# Design review: an antibody Fv against a DUF3572 domain-containing protein from Hyphomicrobiales

Target sequence: MPKDENSNMQAESIAISALAFIAGDAELLPRFLAITGIEAASIRQAAREPGFLAGVLDFLLAHEPSLMRFASETGTDPASVAEARRRLPNGDDRFEAST

Starting Fv, numbered sequentially along its heavy (H:) and light (L:) chains: VH: EVQLVQSGAEVKKPGASVKVSCKASGYNIKFFFIHWVRQAPGQGLEWIGGINPHNGKTIYRRKFQGRVTMTADTSTSTVYMELSSLRSEDTAVYYCARSTLSGFAYWGQGTLVTVSS VL: DVQVTQSPSSLSASVGDRVTITCRSSQSVATEVGTNLLSWYLHKPGKAPQLLIYEASYRASGVPDRFSGSGSGTDFTLTISSLQPEDFATYYCMQYLQLPFTFGQGTKVEIK

The two are predicted to dock like this:
């Protein structure tokens, strides 16, 4: 896939889908909040912060059972999740995200 | 490619304080708890506490409450653990670790703190 | 606090042996949906602990398949099917269901 504005929007879309998947899951949501330390009431605000969406994908990519269930339920190829992570900025080094 | 790199070994006298750093790379520390674990010579692993670098909230194991302070500087991607009123029993290797769903998948290399007169 | 106890505290074994280490918690470490939040670590002097097993039975990335975990609720087992020279180390289980996170006291596996 060419690296252009549409590909970056696809990466963000995958990350937003991943967040929705976590937020709708009775087990994953409490564990996500515990690991990230984010308060439930703050999720929307946190989602606007640089690097948050990359962090959401890092959460799934570190746990194969959840990644595979996300992939199955959303029709998203697991390799596309890994590519989306690579395209998203870390939020603490603006040049790292371009590769 | 997540890496946690800790500051070097320290030698301290009883009653002093020590501050150990843990610098993270490969992810944004703002969004994940960092925990501290130690091992004294001949002893097992012991959880000390953890910090949420985003808002600075901390949780400390009761036995360290009042002697440990954890802080974060997100601009340098660094977390600190300071232990005060040192005793010889505090001689240990101190590790930082990042939580995942898998427990502690990422660890710093460890920092030896020696407390001796 | 959830107390976690390992047995044995130490054992002697030879390369090729099957090794079994047990871990018991003072209360269940399972989530409401039955996920057991217990992990196993390998630790050698001078090195960071290495995650071997998470959620009682899943191998961490890069961990050889001679390592396996089993158990549920309060009783857990780490098995090394054929001990290798690099496996002589101290092994720890940890519960991570609730704070404070607690480790077993460790099991030292020594060469016979």
């Amino acid at each position: 896939m060419p690296k252009d504005e549409n590909s970056n929007m696809q990466a963000e879309s995958i990350a937003i889908s991943a967040l929705a998947f976590i937020a709708g899951d009775a087990e994953l949501l409490p564990r996500f909040l515990a690991i990230t330390g984010i308060e439930a009431a703050s999720i929307r605000q946190a989602a606007r912060e640089p690097g948050f969406l990359a962090g959401v994908l890092d959460f799934l990519l570190a746990h194969e059972p959840s990644l595979m269930r996300f992939a199955s339920e959303t029709g998203t190829d697991p390799a596309s999740v890994a590519e989306a992570r690579r395209r998203l900025p870390n939020g603490d080094d603006r040049f790292e995200a371009s590769t | 490619e997540v890496q946690l790199v800790q500051s070097g070994a320290e030698v301290k006298k009883p009653g002093a304080s020590v501050k150990v750093s843990c610098k993270a790379s490969g992810y944004n520390i703002k969004f994940f708890f960092i925990h501290w674990v130690r091992q004294a010579p001949g002893q097992g692993l012991e959880w000390i506490g953890g910090i949420n670098p985003h808002n600075g909230k901390t949780i400390y194991r009761r036995k360290f409450q009042g002697r440990v302070t954890m802080t974060a500087d997100t601009s340098t991607s660094t977390v600190y653990m300071e232990l005060s009123s040192l005793r010889s029993e505090d001689t240990a290797v101190y590790y930082c670790a990042r939580s995942t769903l898998s427990g502690f998948a990422y660890w710093g290399q460890g920092t030896l703190v020696t407390v001796s007169s | 606090d959830v107390q976690v106890t390992q047995s044995p505290s130490s054992l002697s074994a030879s390369v090729g042996d099957r090794v079994t280490i047990t871990c018991r918690s003072s209360q269940s470490v399972a989530t409401e949906v039955g996920t057991n939040l217990l992990s196993w670590y390998l630790h050698k002097p001078g090195k960071a602990p290495q995650l071997l097993i998470y959620e009682a039975s899943y191998r961490a990335s890069g961990v050889p398949d001679r390592f396996s975990g089993s158990g549920s609720g309060t009783d857990f087992t780490l098995t090394i099917s054929s001990l290798q020279p690099e496996d002589f180390a101290t092994y720890y289980c940890m519960q991570y269901l609730q704070l404070p996170f607690t480790f077993g006291q460790g099991t030292k596996v020594e060469i016979k």

All structures and binding outcomes here were predicted by computation, and none was measured.

## The light chain around target Arg31

Trial 1. The binder with L:Tyr96His should bind less avidly than the parent, meaning the best design so far, here the starting Fv. This CDR-L3 tyrosine only grazed target Arg31, and the variant could not be placed reliably on the target. So slight a contact did not explain the loss, though the larger ring may have supported neighboring loops.

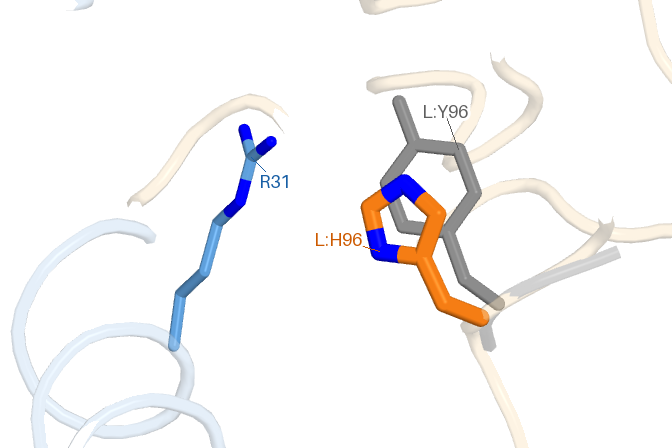
L:Tyr96His near target Arg31, with the old side chain in gray, the new one in orange and the target in blue. The close-ups each come from a single predicted structure, whose polar contacts are dashed; the text follows the consensus of the predictions, so the two can differ.

Trial 2. The predicted bottom line on L:Leu37Tyr was essentially unchanged binding. The CDR-L1 leucine lay against target Arg31, and tyrosine did the same. Arginine offers surface to both aliphatic and aromatic neighbors, which may be why either served. The parent kept leucine.

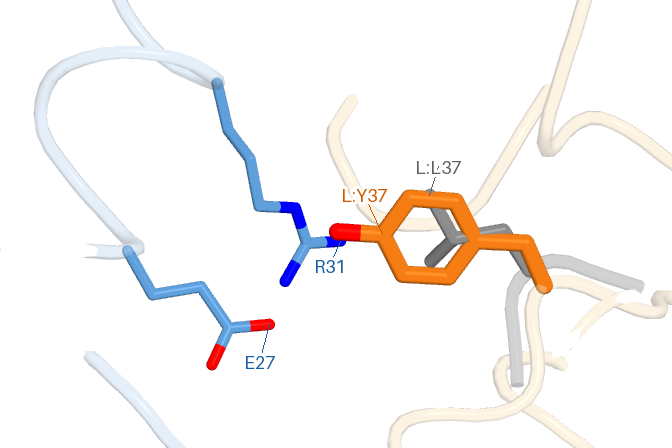
L:Leu37Tyr beside target Glu27 and Arg31.

## Heavy-chain loops near target Ile35 and Gly55

Trial 3. Carrying H:Phe32Tyr, the binder was predicted to bind much as before. The CDR-H1 phenylalanine rested against target Ile35 and Gly55. Tyrosine kept the Ile35 contact and hydrogen-bonded to the Gly55 backbone, while H:Gly26 and H:Asn28 gained hydrogen bonds to the target loop from Asn90 to Asp92. The added bonds brought no clear benefit, perhaps because they only replaced bonds to water, and the swap was not kept.

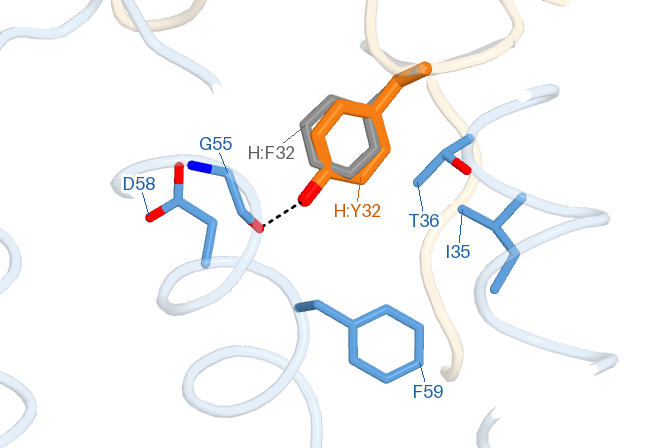
H:Phe32Tyr among target Ile35, Thr36, Gly55, Asp58 and Phe59.

Trial 4. With H:Phe31Asp, the modelled complex seemed more loosely bound. The CDR-H1 ring had covered target Gly51 and Phe52, and the variant had no dependable pose. Glycine leaves backbone exposed for a flat ring to lie on, and a short, charged aspartate was probably a poor substitute there. Phenylalanine stayed.

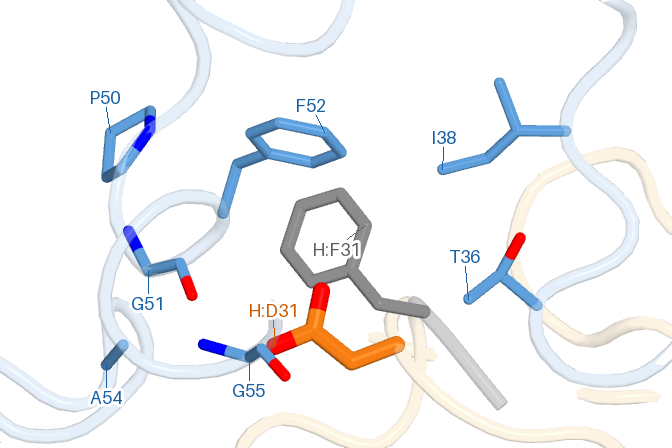
H:Phe31Asp laid onto the parent's pose, near target Pro50, Gly51, Phe52 and Gly55.

Trial 5. The binder with H:Thr100Phe was expected to bind less avidly than the parent. This CDR-H3 threonine only brushed target Ile35, and with phenylalanine the binding geometry became uncertain. Crowding by the ring was a plausible cause, since a light contact need not mean spare room. The swap was dropped.

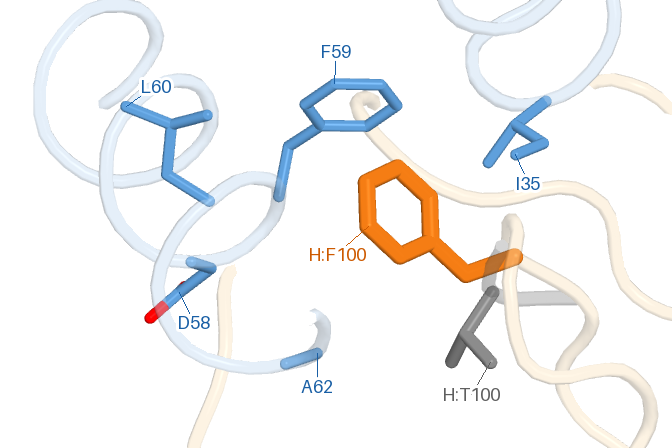
H:Thr100Phe laid onto the parent's pose, near target Ile35, Asp58, Phe59 and Ala62.

## The charges at target Glu49 and Arg31

Trial 6. For H:His54Arg, the prediction came down to improved binding. The CDR-H2 histidine had hydrogen-bonded to target Glu49, and arginine turned that contact into a salt bridge. Histidine is mostly uncharged at neutral pH, so arginine's full charge and longer reach probably suited the carboxylate better. Although L:Thr31 lost its hydrogen bond to target Glu27, this variant became the parent.

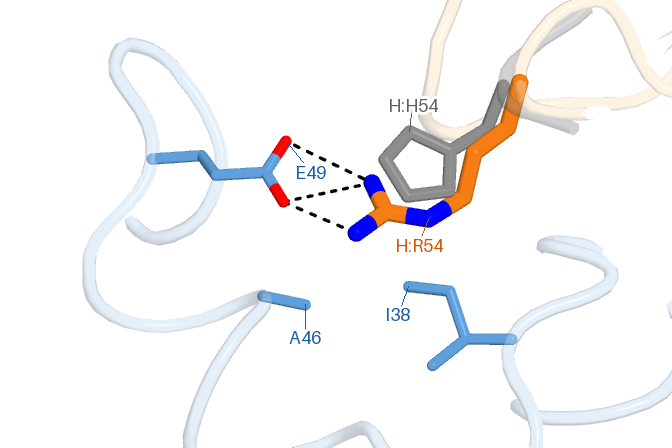
H:His54Arg with target Ile38, Ala46 and Glu49.

Trial 7. Given L:Glu55Asn, the binder was predicted to bind far less readily. The CDR-L2 glutamate had formed a salt bridge with target Arg31 and had both touched and hydrogen-bonded to target His63. No trustworthy pose emerged for the variant. Asparagine is shorter and neutral, so it probably lacked the reach as well as the charge to serve both partners. Glutamate was retained.

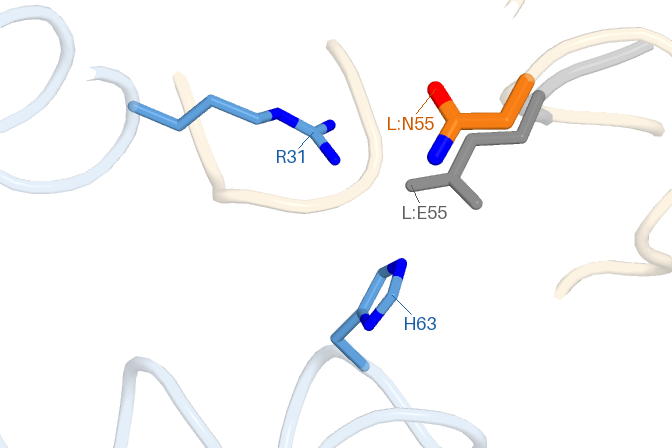
L:Glu55Asn laid onto the parent's pose, beside target Arg31 and His63.

## The heavy chain along target Ile35 to Gly37

Trial 8. With H:Ser99Asp, the computed complex seemed about as tightly bound. Serine and aspartate alike made only glancing contact with target Ile35 from this CDR-H3 position. The new charge found no partner on the target but was apparently tolerated, and the parent stood.

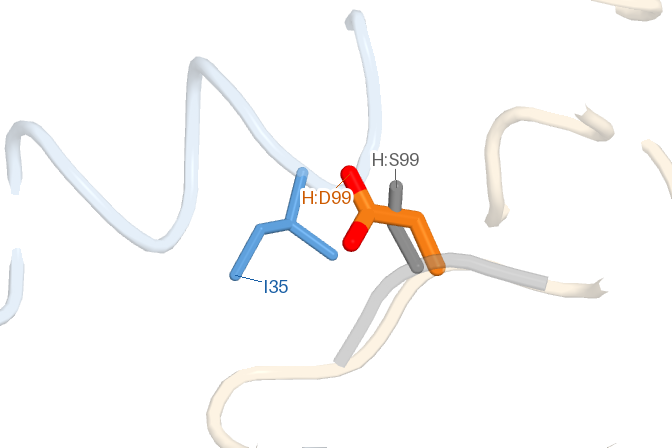
H:Ser99Asp next to target Ile35.

Trial 9. The binder with H:Phe33Ile was expected to bind far more avidly than the parent. Both CDR-H1 residues made a backbone-to-backbone hydrogen bond with target Ile35 and lay against Gly37. Isoleucine gave up the ring's contact with target Thr36 in this model, while H:Asn52 gained packing against Gly37. A compact hydrophobic side chain may have let the loops seat more closely, though the contact changes were modest for so large a gain. The swap was carried forward.

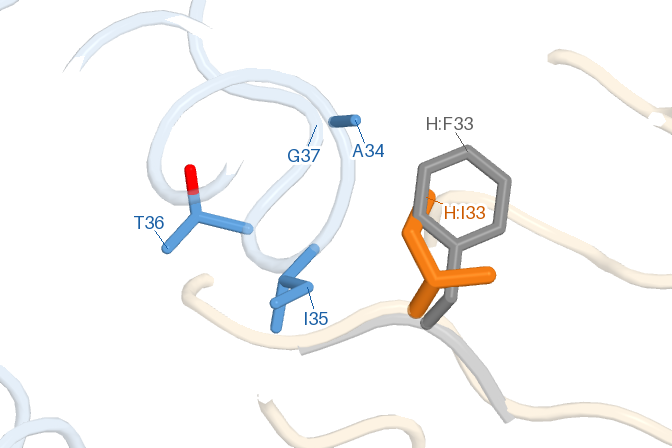
H:Phe33Ile along target Ala34, Ile35, Thr36 and Gly37.

Trial 10. The computed verdict on H:Asn52Leu was much poorer binding. The CDR-H2 asparagine had nestled against target Gly37 and hydrogen-bonded to its backbone. Leucine touched Thr36 and Gly37 but could not make that bond, and H:Ile33 shifted its packing from Gly37 to Ile35. Covering a polar backbone group without giving it a partner was the likely cost, and asparagine stayed.

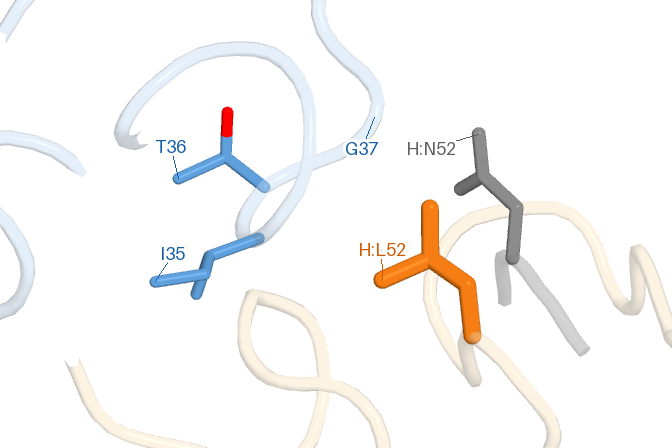
H:Asn52Leu beside target Ile35, Thr36 and Gly37.

Trial 11. Bearing H:Thr100Ile, the binder was predicted to bind less readily. Threonine had skimmed target Ile35, and isoleucine skimmed both Ile35 and Ala62, but neighboring H:Ser102 lost its hydrogen bond to the Ala62 backbone. Together with trial 5, this suggested that larger nonpolar side chains here disturbed the lie of CDR-H3. The parent was unchanged.

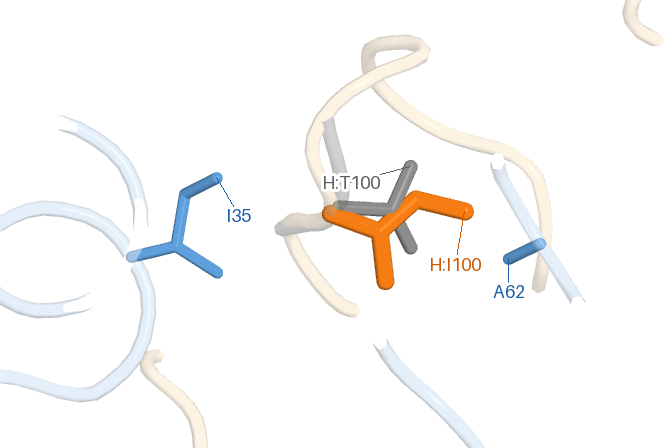
H:Thr100Ile with target Ile35 and Ala62.

Trial 12. With H:Ser99Met, the modelled complex seemed more tightly bound. In this parent, serine already sat against target Ile35, and methionine kept the same partner. Its longer, flexible, nonpolar side chain probably filled the space beside the isoleucine more fully, something aspartate had not offered. This variant became the parent.

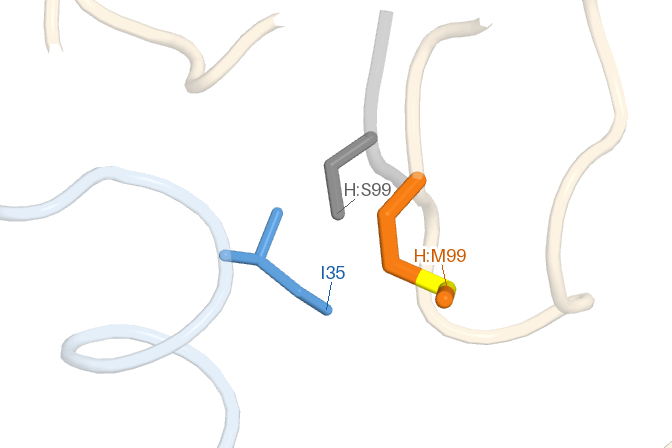
H:Ser99Met next to target Ile35.

## CDR-L1 and CDR-H1

Trial 13. The binder with L:Leu37Pro should bind far less avidly than the parent, by prediction. Leucine had leaned on target Arg31, whereas proline held no consistent target contact. Farther off, H:Phe32 lost its packing with target Phe59, H:Leu101 lost its packing with target Leu28, and H:Asn28 rearranged its bonds. Since tyrosine had been tolerated, proline's short reach and constrained backbone were the likely problems. Leucine remained.

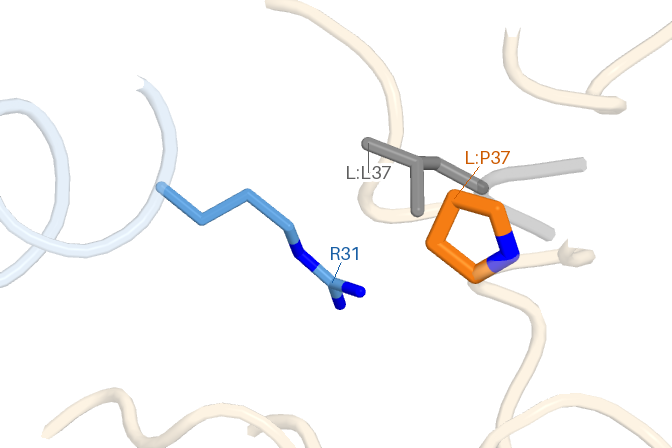
L:Leu37Pro near target Arg31.

Trial 14. The predicted bottom line on H:Lys30His was little change in binding. A salt bridge from this CDR-H1 lysine to target Glu49 became a hydrogen bond. The opposite change had helped in trial 6, so H:Arg54 may already have supplied the charge that Glu49 needed. The parent kept lysine.

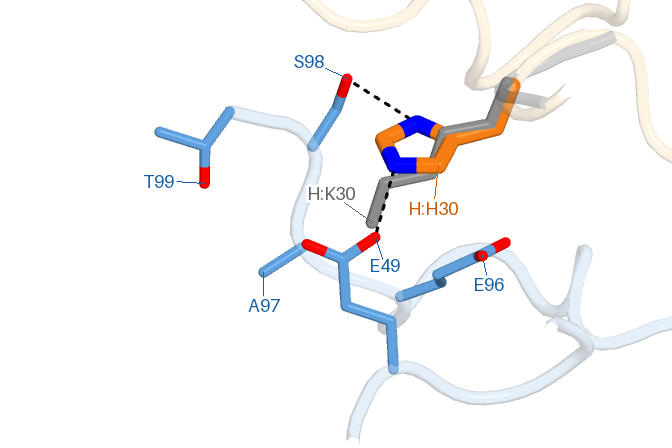
H:Lys30His with target Glu49 and the stretch from Glu96 to Thr99.

Trial 15. Once it carried H:Ile33Thr, the binder was expected to bind far less readily. Threonine preserved the backbone-to-backbone bond with target Ile35 and added a hydrogen bond to that same backbone, but lost the packing against Thr36 and Gly37 that isoleucine made in this parent. L:Thr35 also gained contact with target Glu27. Isoleucine and threonine both branch at the beta carbon, so nonpolar surface seemed to matter more than branching or an added bond. Isoleucine was kept.

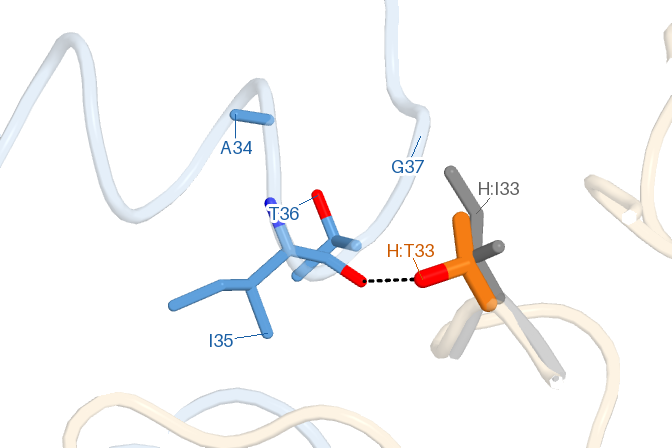
H:Ile33Thr along target Ala34, Ile35, Thr36 and Gly37.

Trial 16. With H:Tyr27Val, the predicted complex seemed more loosely bound. The CDR-H1 tyrosine lightly touched target Asp58, Arg85 and Asn90, and valine was just as marginal against Asp58, Asn90 and Asp92. H:Gly26 gained hydrogen bonds and H:Asn28 switched partners, while H:Phe32 lost its packing against target Ile35 and Gly55. The tyrosine, which stayed, may therefore have worked mainly by holding its loop in shape.

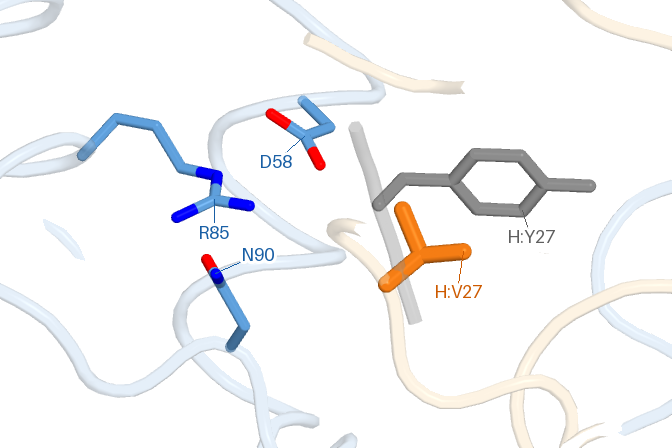
H:Tyr27Val near target Asp58, Arg85 and Asn90.

## CDR-H3 and CDR-H2 at target Ile35 and Glu39

Trial 17. The binder with H:Met99Trp was expected to bind less avidly than the parent. Tryptophan still met target Ile35, but H:Ile33 lost its backbone bond to that residue and H:Phe32 came away from target Phe59. H:Gly26 and H:Asn28 changed their bonding as in trial 16. The rigid indole probably pushed CDR-H1 aside where methionine could bend to fit, and the swap was dropped.

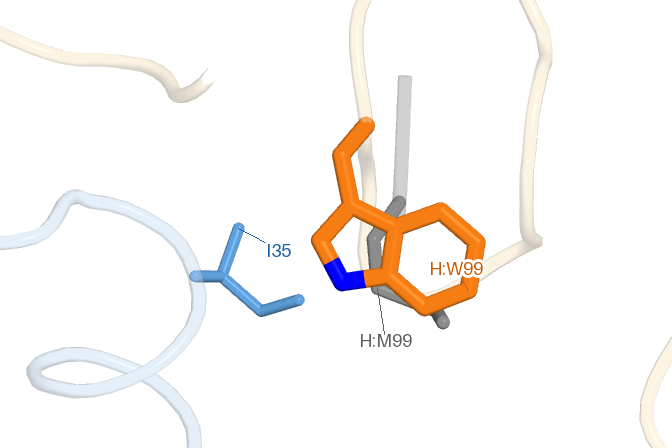
H:Met99Trp next to target Ile35.

Trial 18. For H:Lys57Arg, the computed result was essentially unaffected binding. Either residue at this CDR-H2 position formed a salt bridge with target Glu39. The shared positive charge appeared sufficient in either shape, and lysine stayed.

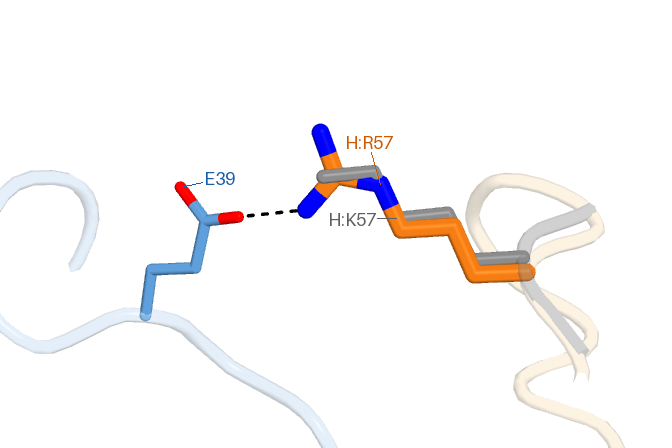
H:Lys57Arg beside target Glu39.

## The whole interface

The best design overall was the parent from trial 12, carrying H:Phe33Ile + H:His54Arg + H:Ser99Met. It was predicted to bind far better than the starting Fv, and its interface was modelled with confidence.

Final sequence: VH: EVQLVQSGAEVKKPGASVKVSCKASGYNIKFFIIHWVRQAPGQGLEWIGGINPRNGKTIYRRKFQGRVTMTADTSTSTVYMELSSLRSEDTAVYYCARMTLSGFAYWGQGTLVTVSS VL: DVQVTQSPSSLSASVGDRVTITCRSSQSVATEVGTNLLSWYLHKPGKAPQLLIYEASYRASGVPDRFSGSGSGTDFTLTISSLQPEDFATYYCMQYLQLPFTFGQGTKVEIK

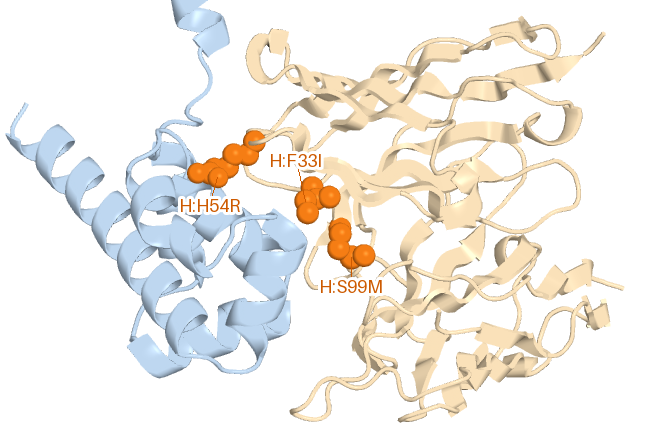
The final complex, with the target in pale blue, the binder in pale orange and side chains that differ from the start as orange spheres.

The predictions favored a close fit along target Ile35 to Gly37, with medium-sized hydrophobic side chains at H:33 and H:99. Isoleucine outdid both phenylalanine and threonine at H:33, and methionine outdid both serine and tryptophan at H:99. Alongside them, the models preferred H:Asn52 for bonding to the Gly37 backbone, the small H:Thr100, and the aromatic H:Phe31 and H:Tyr27. Either phenylalanine or tyrosine served at H:32. H:Leu101 contacted target Leu28, Arg31, Ile35, Phe59 and His63, but was never varied.

Around that center, the predictions favored complementary charges: H:Arg54 for target Glu49, L:Glu55 for target Arg31 and His63, and lysine or arginine at H:57 for target Glu39. H:30 accepted lysine or histidine, and L:37 accepted leucine or tyrosine.

The models argued against proline at L:37, histidine at L:96, aspartate at H:31, added nonpolar bulk at H:100 and removal of the charge at L:55. They also disfavored swaps that picked up hydrogen bonds while giving up close packing around target Ile35 to Gly37.